# Side-chain choices in a minibinder against a head-to-tail stopper

The target is the head-to-tail stopper from Paenibacillus.

Target sequence: MPMGISLRQQVTVYPPDSDDPNNPTPDSDPFKLRCRFQEGTEVVSDQHGREVVSSAQIFLDKFANVSAASEYEYVDETGAARRYTTVTTARKRWLNGKTILTVVYVK

Starting minibinder sequence: SPEEEAEREFVRLMQELDREIKRNGDPERMKEIIEEIARVLDESGNRKLMWLFMMDMVMWVEKFVIPPEVLKVLSKYMDKYERILDEAEAAANQ

Structure prediction before any mutation:
């Protein structure tokens, strides 16, 4: 029974630490986002056009506050926690050109 | 509950559509399934399910060849639910 897919999942976002002492961020604490979490190998192109491999994909709201250096923690239905690093991030558009969602490809 | 039943029916229909698309099946069957999904979305008024529908469709058109007549039906509902979700977001920001 396929049932638990994507409707109630959450991921914890760990924003990167700033190396710039003159640019502190008030949102450096971990936070949670509702998501659809999907395990599976995907080959994607990064910002430099290189093909890279992701082991999972995180489907988020179209304007989700995520960065390329963020890390993520996902706790599955059994309670097992895994930590993921960003491979690439994409804003996905429908055929009419409007952004519909953000996908974070992770490993 | 009626909400849980709508979610269950939505998931079932989305999985059926996914199977039909992946096996390059009958475009008429695809359109029928899309219409049933739309009925569930409209009757429930469940905006989370509308968003999940839009998410899946965006990802499917990138990965699969979808018949043009099916894309036409999809686009109708994508436009409808995008408007509904935008209006709800605008009202929440008042």

All effects on binding described here, like the structures themselves, come from computational prediction rather than laboratory measurement.

## The middle of helix 3

Trial 1 makes the mutation Met55Phe in helix 3 of the binder, where the methionine rests against the target's Arg36, Phe59 and Leu101. The mutation is predicted to destabilize the complex, so the starting design remains the baseline, meaning the best design so far, on which each trial is built. The variant has no reliably predicted placement on the target. A plausible reason is that flexible methionine can bend to fit among these neighbors, while a rigid ring cannot.

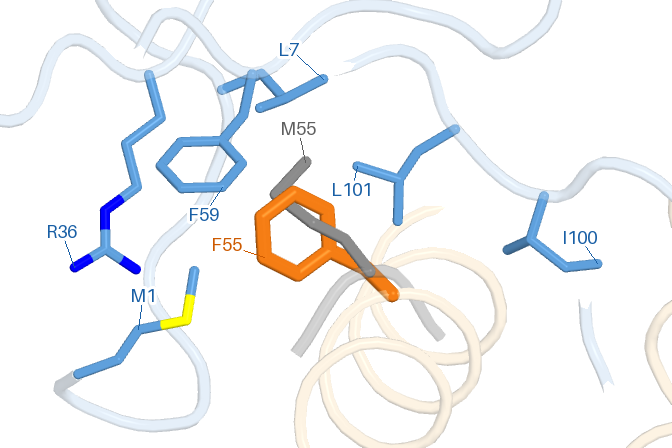
Met55Phe, with the old side chain in gray, the new one in orange, and target residues including Arg36, Phe59 and Leu101 in blue. Only one of the repeated predictions is pictured each time, with dashes for its possible hydrogen bonds; the text follows the consensus of the predictions, so the two can differ.

## Along helices 1 and 4

Trial 2, Val73Leu, enlarges a helix 4 residue that has no persistent contact with the target. Computed binding stays about level, and valine is retained. The leucine finds no partner either. Elsewhere, the binder's Met14 and Trp60 come to lie against target Met3, while binder Val11 leaves target Ile5, shifts that apparently amount to little.

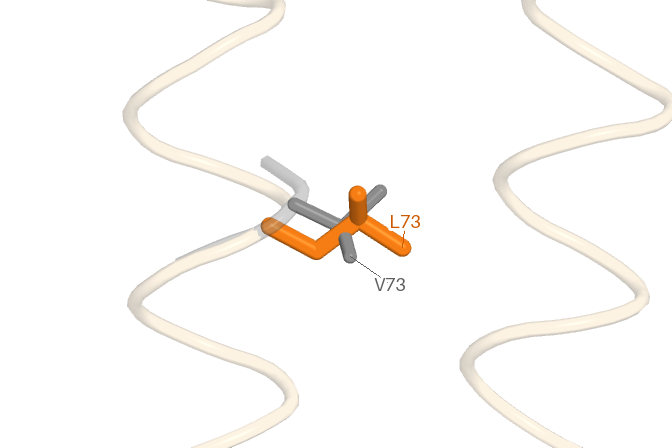
Val73Leu, with no target residue near enough to be drawn.

In trial 3, Glu7Pro replaces a helix 1 glutamate that lies against the target's Leu7. The predicted effect is neutral, and the baseline stands. Proline does not maintain the contact, which suggests that it contributes little. Although proline often disrupts helices, it may be tolerated this near the start of the chain.

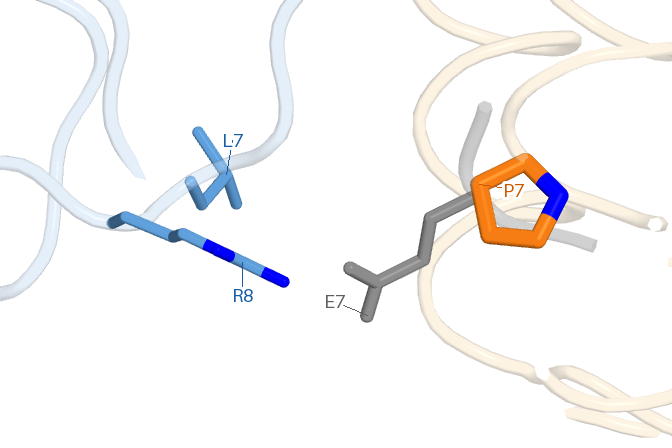
Glu7Pro beside the target's Leu7 and Arg8.

Trial 4 tests Asp79Ser in helix 4, where the aspartate only grazes the target's Asn96. The modelled interaction is about as strong as before, so the mutation is set aside. Serine makes no lasting contact, and binder Val11 again loses target Ile5. The aspartate probably offers too little in this design for its removal to matter.

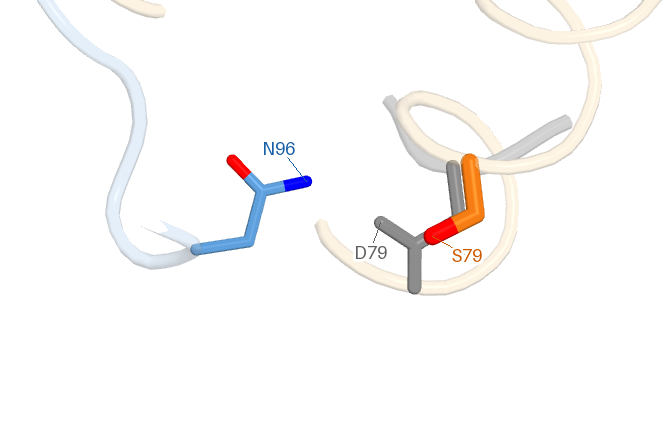
Asp79Ser near the target's Asn96.

Trial 5 introduces Gln15Glu in helix 1, at a glutamine that just brushes the target's Pro2. Computed binding hardly moves, and glutamine stays. The glutamate has no regular target partner, so its added negative charge presumably remains surrounded by water.

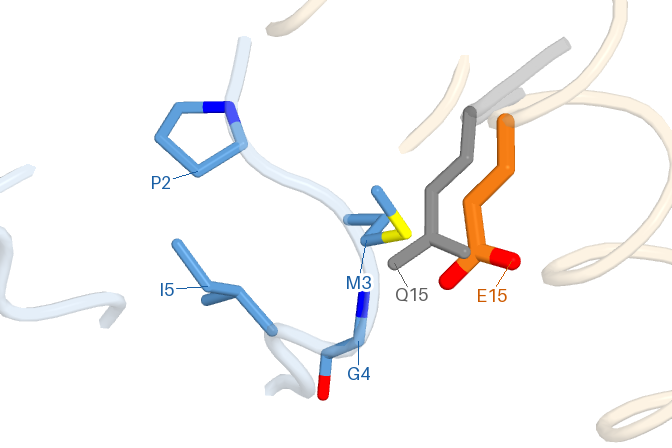
Gln15Glu with the target's Pro2, Met3, Gly4 and Ile5.

Trial 6, Asp79Tyr, puts an aromatic ring in place of the aspartate at the fringe of target Asn96. It is computed to be neither favorable nor unfavorable and is not kept. Tyrosine does reach the target's Trp94 and Asn96, while the contact between binder Val11 and target Ile5 disappears. Since serine and tyrosine fare alike, side-chain size seems to matter little here.

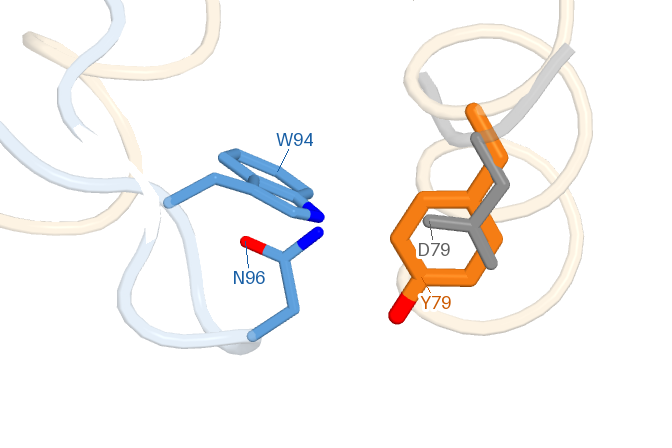
Asp79Tyr with the target's Trp94 and Asn96.

## Around the target's Ile5 and Leu7

In trial 7, Val11Leu lengthens the helix 1 side chain that touches the target's Ile5. The predicted effect is negligible, leaving the baseline as it is. Leucine holds no consistent target contact. This agrees with the earlier trials in which the same contact vanishes at no evident cost.

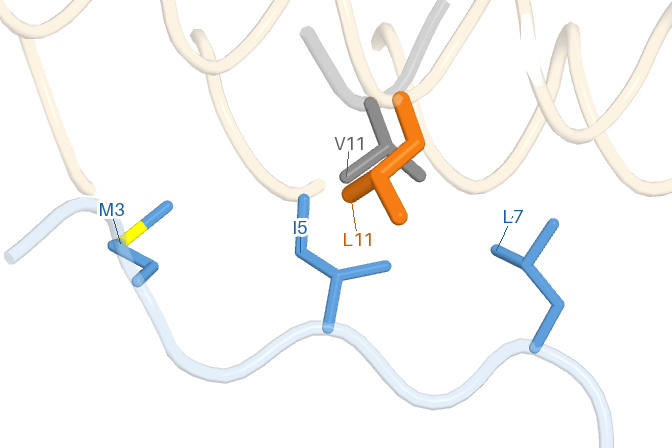
Val11Leu near the target's Met3, Ile5 and Leu7.

Trial 8 makes Leu49Trp in helix 3, where the leucine sits against the target's Leu7. The modelled interaction gets neither stronger nor weaker, and leucine is retained. Despite its size, tryptophan does not settle against the target. A larger hydrophobic group presumably helps only where its direction lets it meet a matching surface.

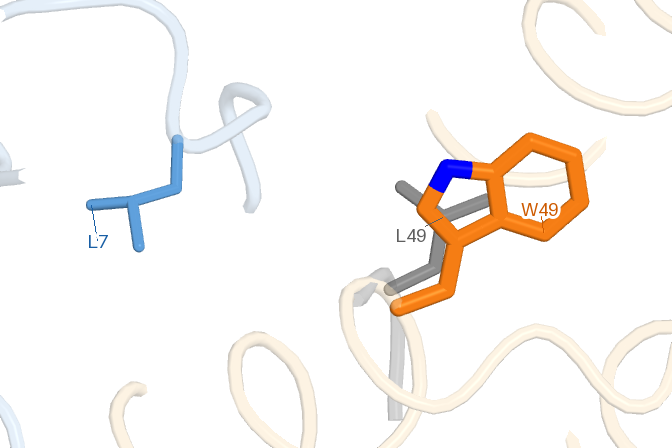
Leu49Trp beside the target's Leu7.

## Helix 4 and the target loop bearing Trp94

Trial 9, Glu82Trp, removes a helix 4 glutamate that forms a salt bridge with the target's Lys98. Computed binding is essentially unchanged, and the mutation is dropped. Tryptophan lies against that lysine instead, and the salt bridge to target Lys62 passes from binder Asp86 to binder Glu89. Lysine has a long hydrocarbon stem, so packing against it may offset the lost charge pair.

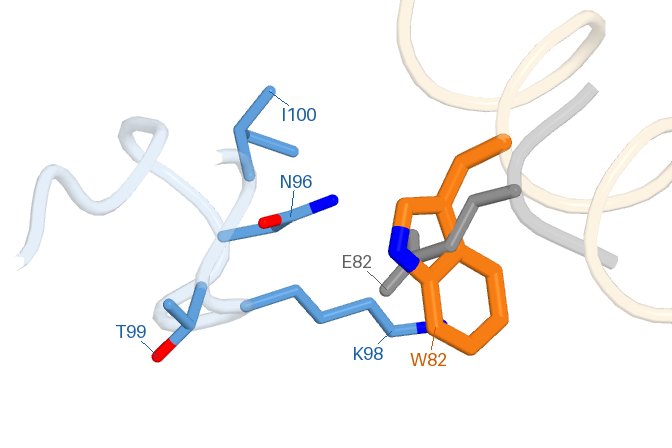
Glu82Trp with the target's Asn96, Lys98, Thr99 and Ile100.

Trial 10 tests Leu74Lys, at a helix 4 leucine in contact with the target's Trp94. The modelled interaction gets weaker, so the baseline keeps leucine. No dependable arrangement of the complex emerges, leaving the lysine's contacts unknown. The likely difficulty is that a charged group in this nonpolar setting must give up water without adequate compensation.

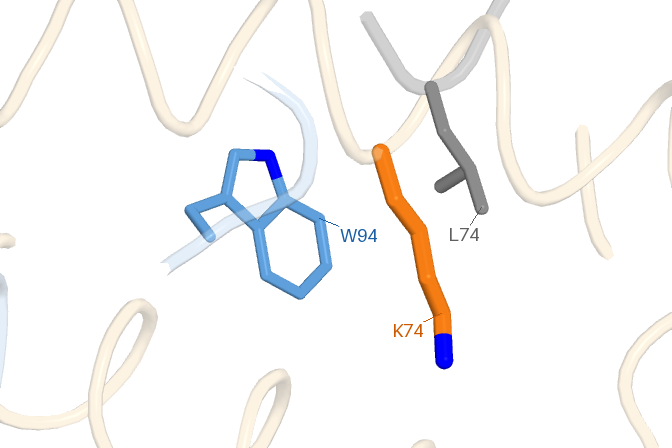
Leu74Lys beside the target's Trp94.

## The N-terminal end of helix 3

In trial 11, Leu49Met places a more flexible side chain where leucine touches the target's Leu7. The predicted stability of the complex is much the same, and the mutation is not adopted. Methionine, like tryptophan, has no sustained target contact, so the packing supplied by binder position 49 appears dispensable.

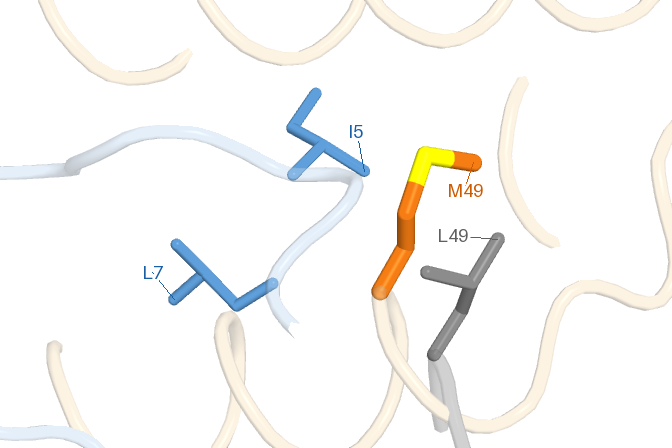
Leu49Met near the target's Ile5 and Leu7.

Trial 12 makes Lys48Trp at the adjacent position, where the lysine lies close to two other positive residues, the target's Arg8 and Arg34. Computed binding goes up sharply, and this variant becomes the baseline. Tryptophan forms a hydrogen bond to the backbone of target Leu7 and rests against target Arg34 and Cys35. Contacts also appear farther away, with the binder's Val11, Glu82 and Glu89 meeting the target's Leu7, Ile100 and Phe63, respectively.

The gain probably combines relief from charge repulsion with a good fit for the indole ring, which offers both a broad face for packing and an NH group for hydrogen bonding. This one substitution cannot show how much each contributes.

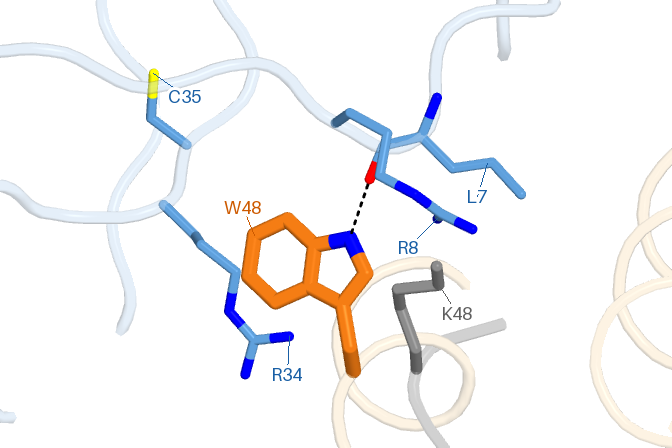
Lys48Trp with the target's Leu7, Arg8, Arg34 and Cys35.

## Beside the target's Lys62 and Phe63

Trial 13 adds Asp86Leu to the baseline carrying Lys48Trp, replacing a helix 4 aspartate that is salt-bridged to the target's Lys62. The predicted effect is neutral, and aspartate stays. Leucine touches target Phe63 instead. In helix 3, binder Trp51 trades the target's Phe59 and Leu60 for Ile100, and binder Met55 trades target Arg36 for Leu60. The new nonpolar contacts may roughly balance what is lost.

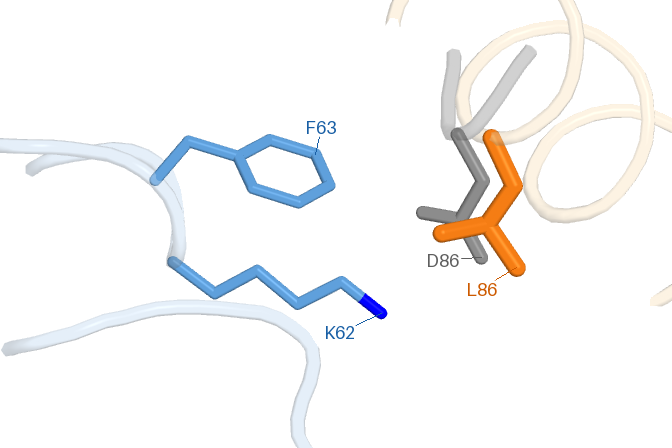
Asp86Leu with the target's Lys62 and Phe63.

Trial 14, Glu89His, changes a residue one turn farther along helix 4, where the glutamate lies against the target's Phe63. The mutation is predicted to stabilize the complex and joins Lys48Trp in the baseline. Histidine touches the same phenylalanine, so the contacts alone do not explain the gain. Its ring may simply be a better neighbor for an aromatic side chain than a negatively charged carboxylate is.

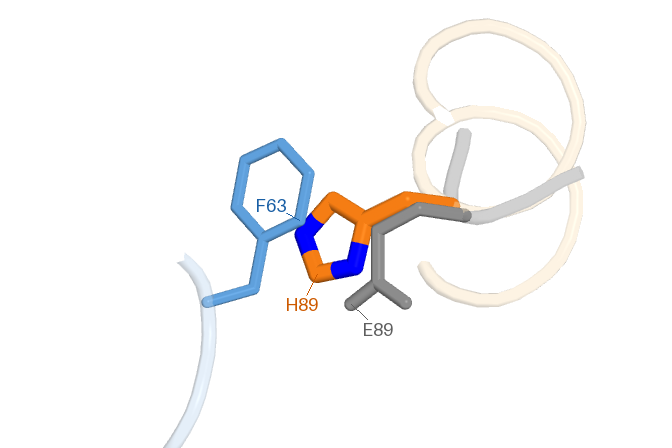
Glu89His beside the target's Phe63.

## Around the target's Trp94 and Asn96

In trial 15, Leu74Ala shortens the helix 4 leucine that contacts the target's Trp94. The modelled interaction gets stronger, and the mutation is carried forward with Lys48Trp/Glu89His. Alanine still touches target Trp94. Meanwhile binder Trp51 gains a hydrogen bond to the backbone of target Ile100, and binder Glu82 loses its contact with that isoleucine.

The smaller side chain may let the surfaces settle together more comfortably. Taken with the lysine result, this suggests that binder position 74 suits a compact, nonpolar residue.

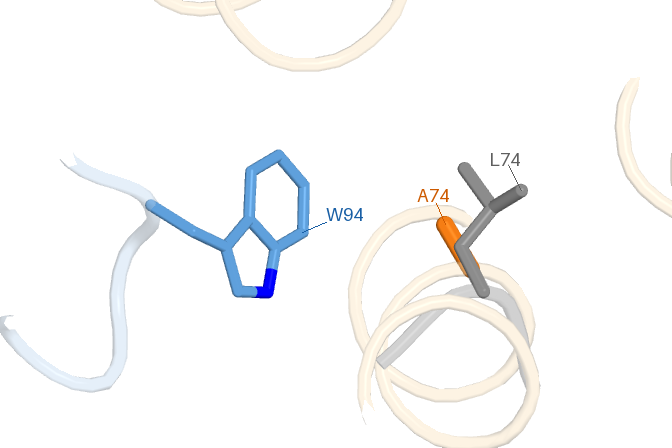
Leu74Ala beside the target's Trp94.

Trial 16 tests Met78Lys, one helical turn away, where the methionine also leans on the target's Trp94. Computed binding goes down steeply, and the baseline keeps methionine. Lysine contacts the target's Trp94 and Ile100, but binder Trp51 loses its hydrogen bond to the Ile100 backbone, and binder Val58 parts from target Lys92 and Arg93. The binder's Trp51, Leu52 and Val61 gain contacts with the target's Leu101, Leu7 and Leu95, respectively.

Placing a charge between two hydrophobic residues is probably costly, and it seems to disturb the seating of helix 3 as well. A side chain can touch additional residues and still be a poor chemical match for them.

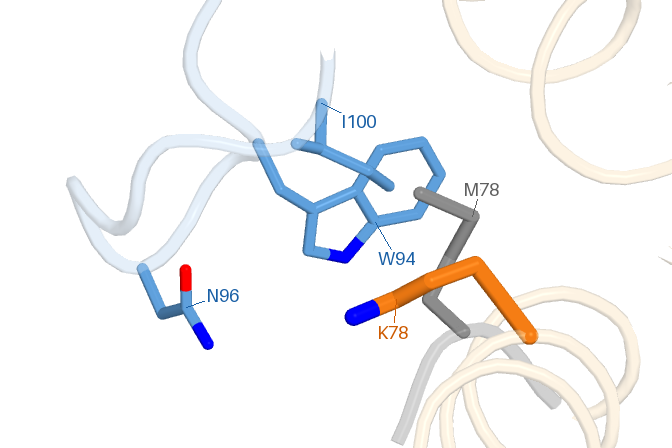
Met78Lys with the target's Trp94, Asn96 and Ile100.

Trial 17, Asp79Glu, extends an aspartate that in the current baseline forms a hydrogen bond to the target's Asn96. There is no appreciable predicted effect, so aspartate is retained. Glutamate only skims the asparagine, while binder Glu82 regains contact with target Ile100. The hydrogen bond may be worth little because water can satisfy the same groups, consistent with the earlier tolerance of serine and tyrosine here.

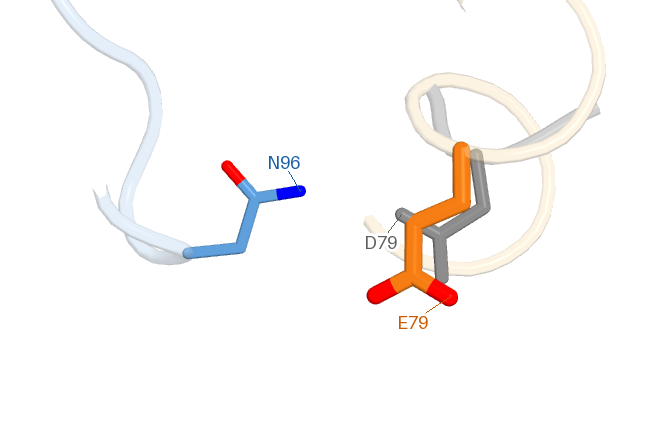
Asp79Glu near the target's Asn96.

## Helix 1 and the target's N-terminus

Trial 18 makes Gln15Leu, at a glutamine in marginal contact with the target's Met3 and Ile5. The modelled interaction holds about steady, and the mutation is not kept. Leucine rests against target Ile5, and binder Asp18 picks up target Met1. This loop region of the target may be too mobile for such contacts to add much.

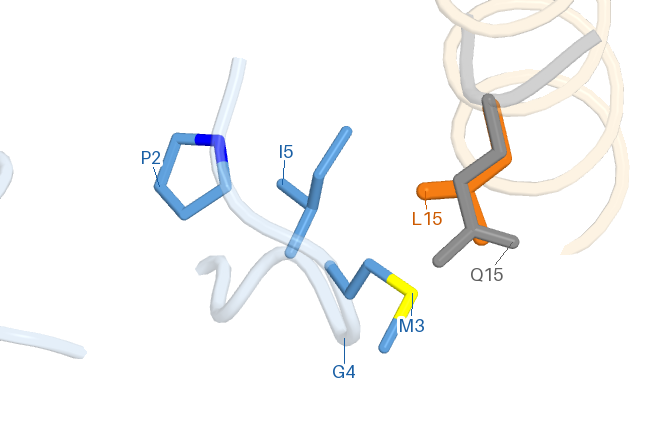
Gln15Leu with the target's Pro2, Met3, Gly4 and Ile5.

## The interface as a whole

The best design of the series carries Lys48Trp/Leu74Ala/Glu89His, and its modelled interaction is far stronger than that of the starting design.

Final sequence: SPEEEAEREFVRLMQELDREIKRNGDPERMKEIIEEIARVLDESGNRWLMWLFMMDMVMWVEKFVIPPEVLKVASKYMDKYERILDEAHAAANQ

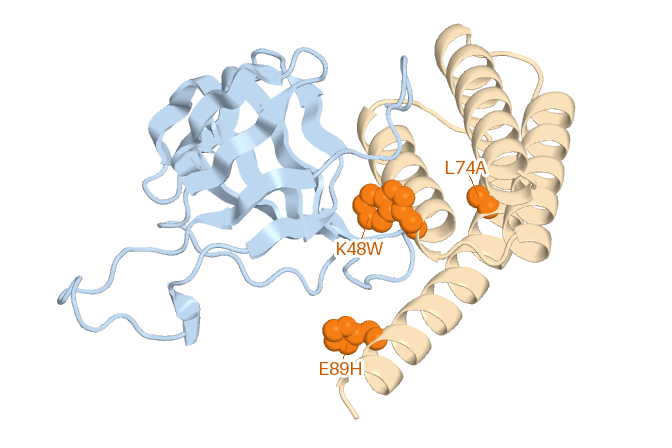
The whole final complex, with the target in pale blue, the binder in pale orange, and the side chains that differ from the start as orange spheres.

The predictions favor a binder that presents a largely nonpolar face to the target's Phe59, Trp94, Ile100 and Leu101. Helix 3 supplies much of it through Trp51, Met54, Met55, Met57, Val58, Met59 and Val61, flanked by salt bridges from binder Asp56 to target Arg36 and from binder Glu62 to target Lys92. Of these positions only 55 is varied, and there flexible methionine is preferred to phenylalanine. The roles of the others are inferred from their modelled contacts.

At binder position 48, the predictions strongly favor tryptophan, which can pack against target Arg34 and Cys35 and donate a hydrogen bond to the target backbone. On helix 4, they favor a small alanine at 74 and a nonpolar methionine at 78 against target Trp94, and histidine over glutamate at 89 against target Phe63. The substitutions tried at binder positions 7, 11, 15, 49, 73, 79, 82 and 86 make little computed difference.

The choices to avoid, by these predictions, are a rigid ring at binder position 55, a positive charge beside the target's Arg8 and Arg34, and lysine in the nonpolar packing around the target's Trp94.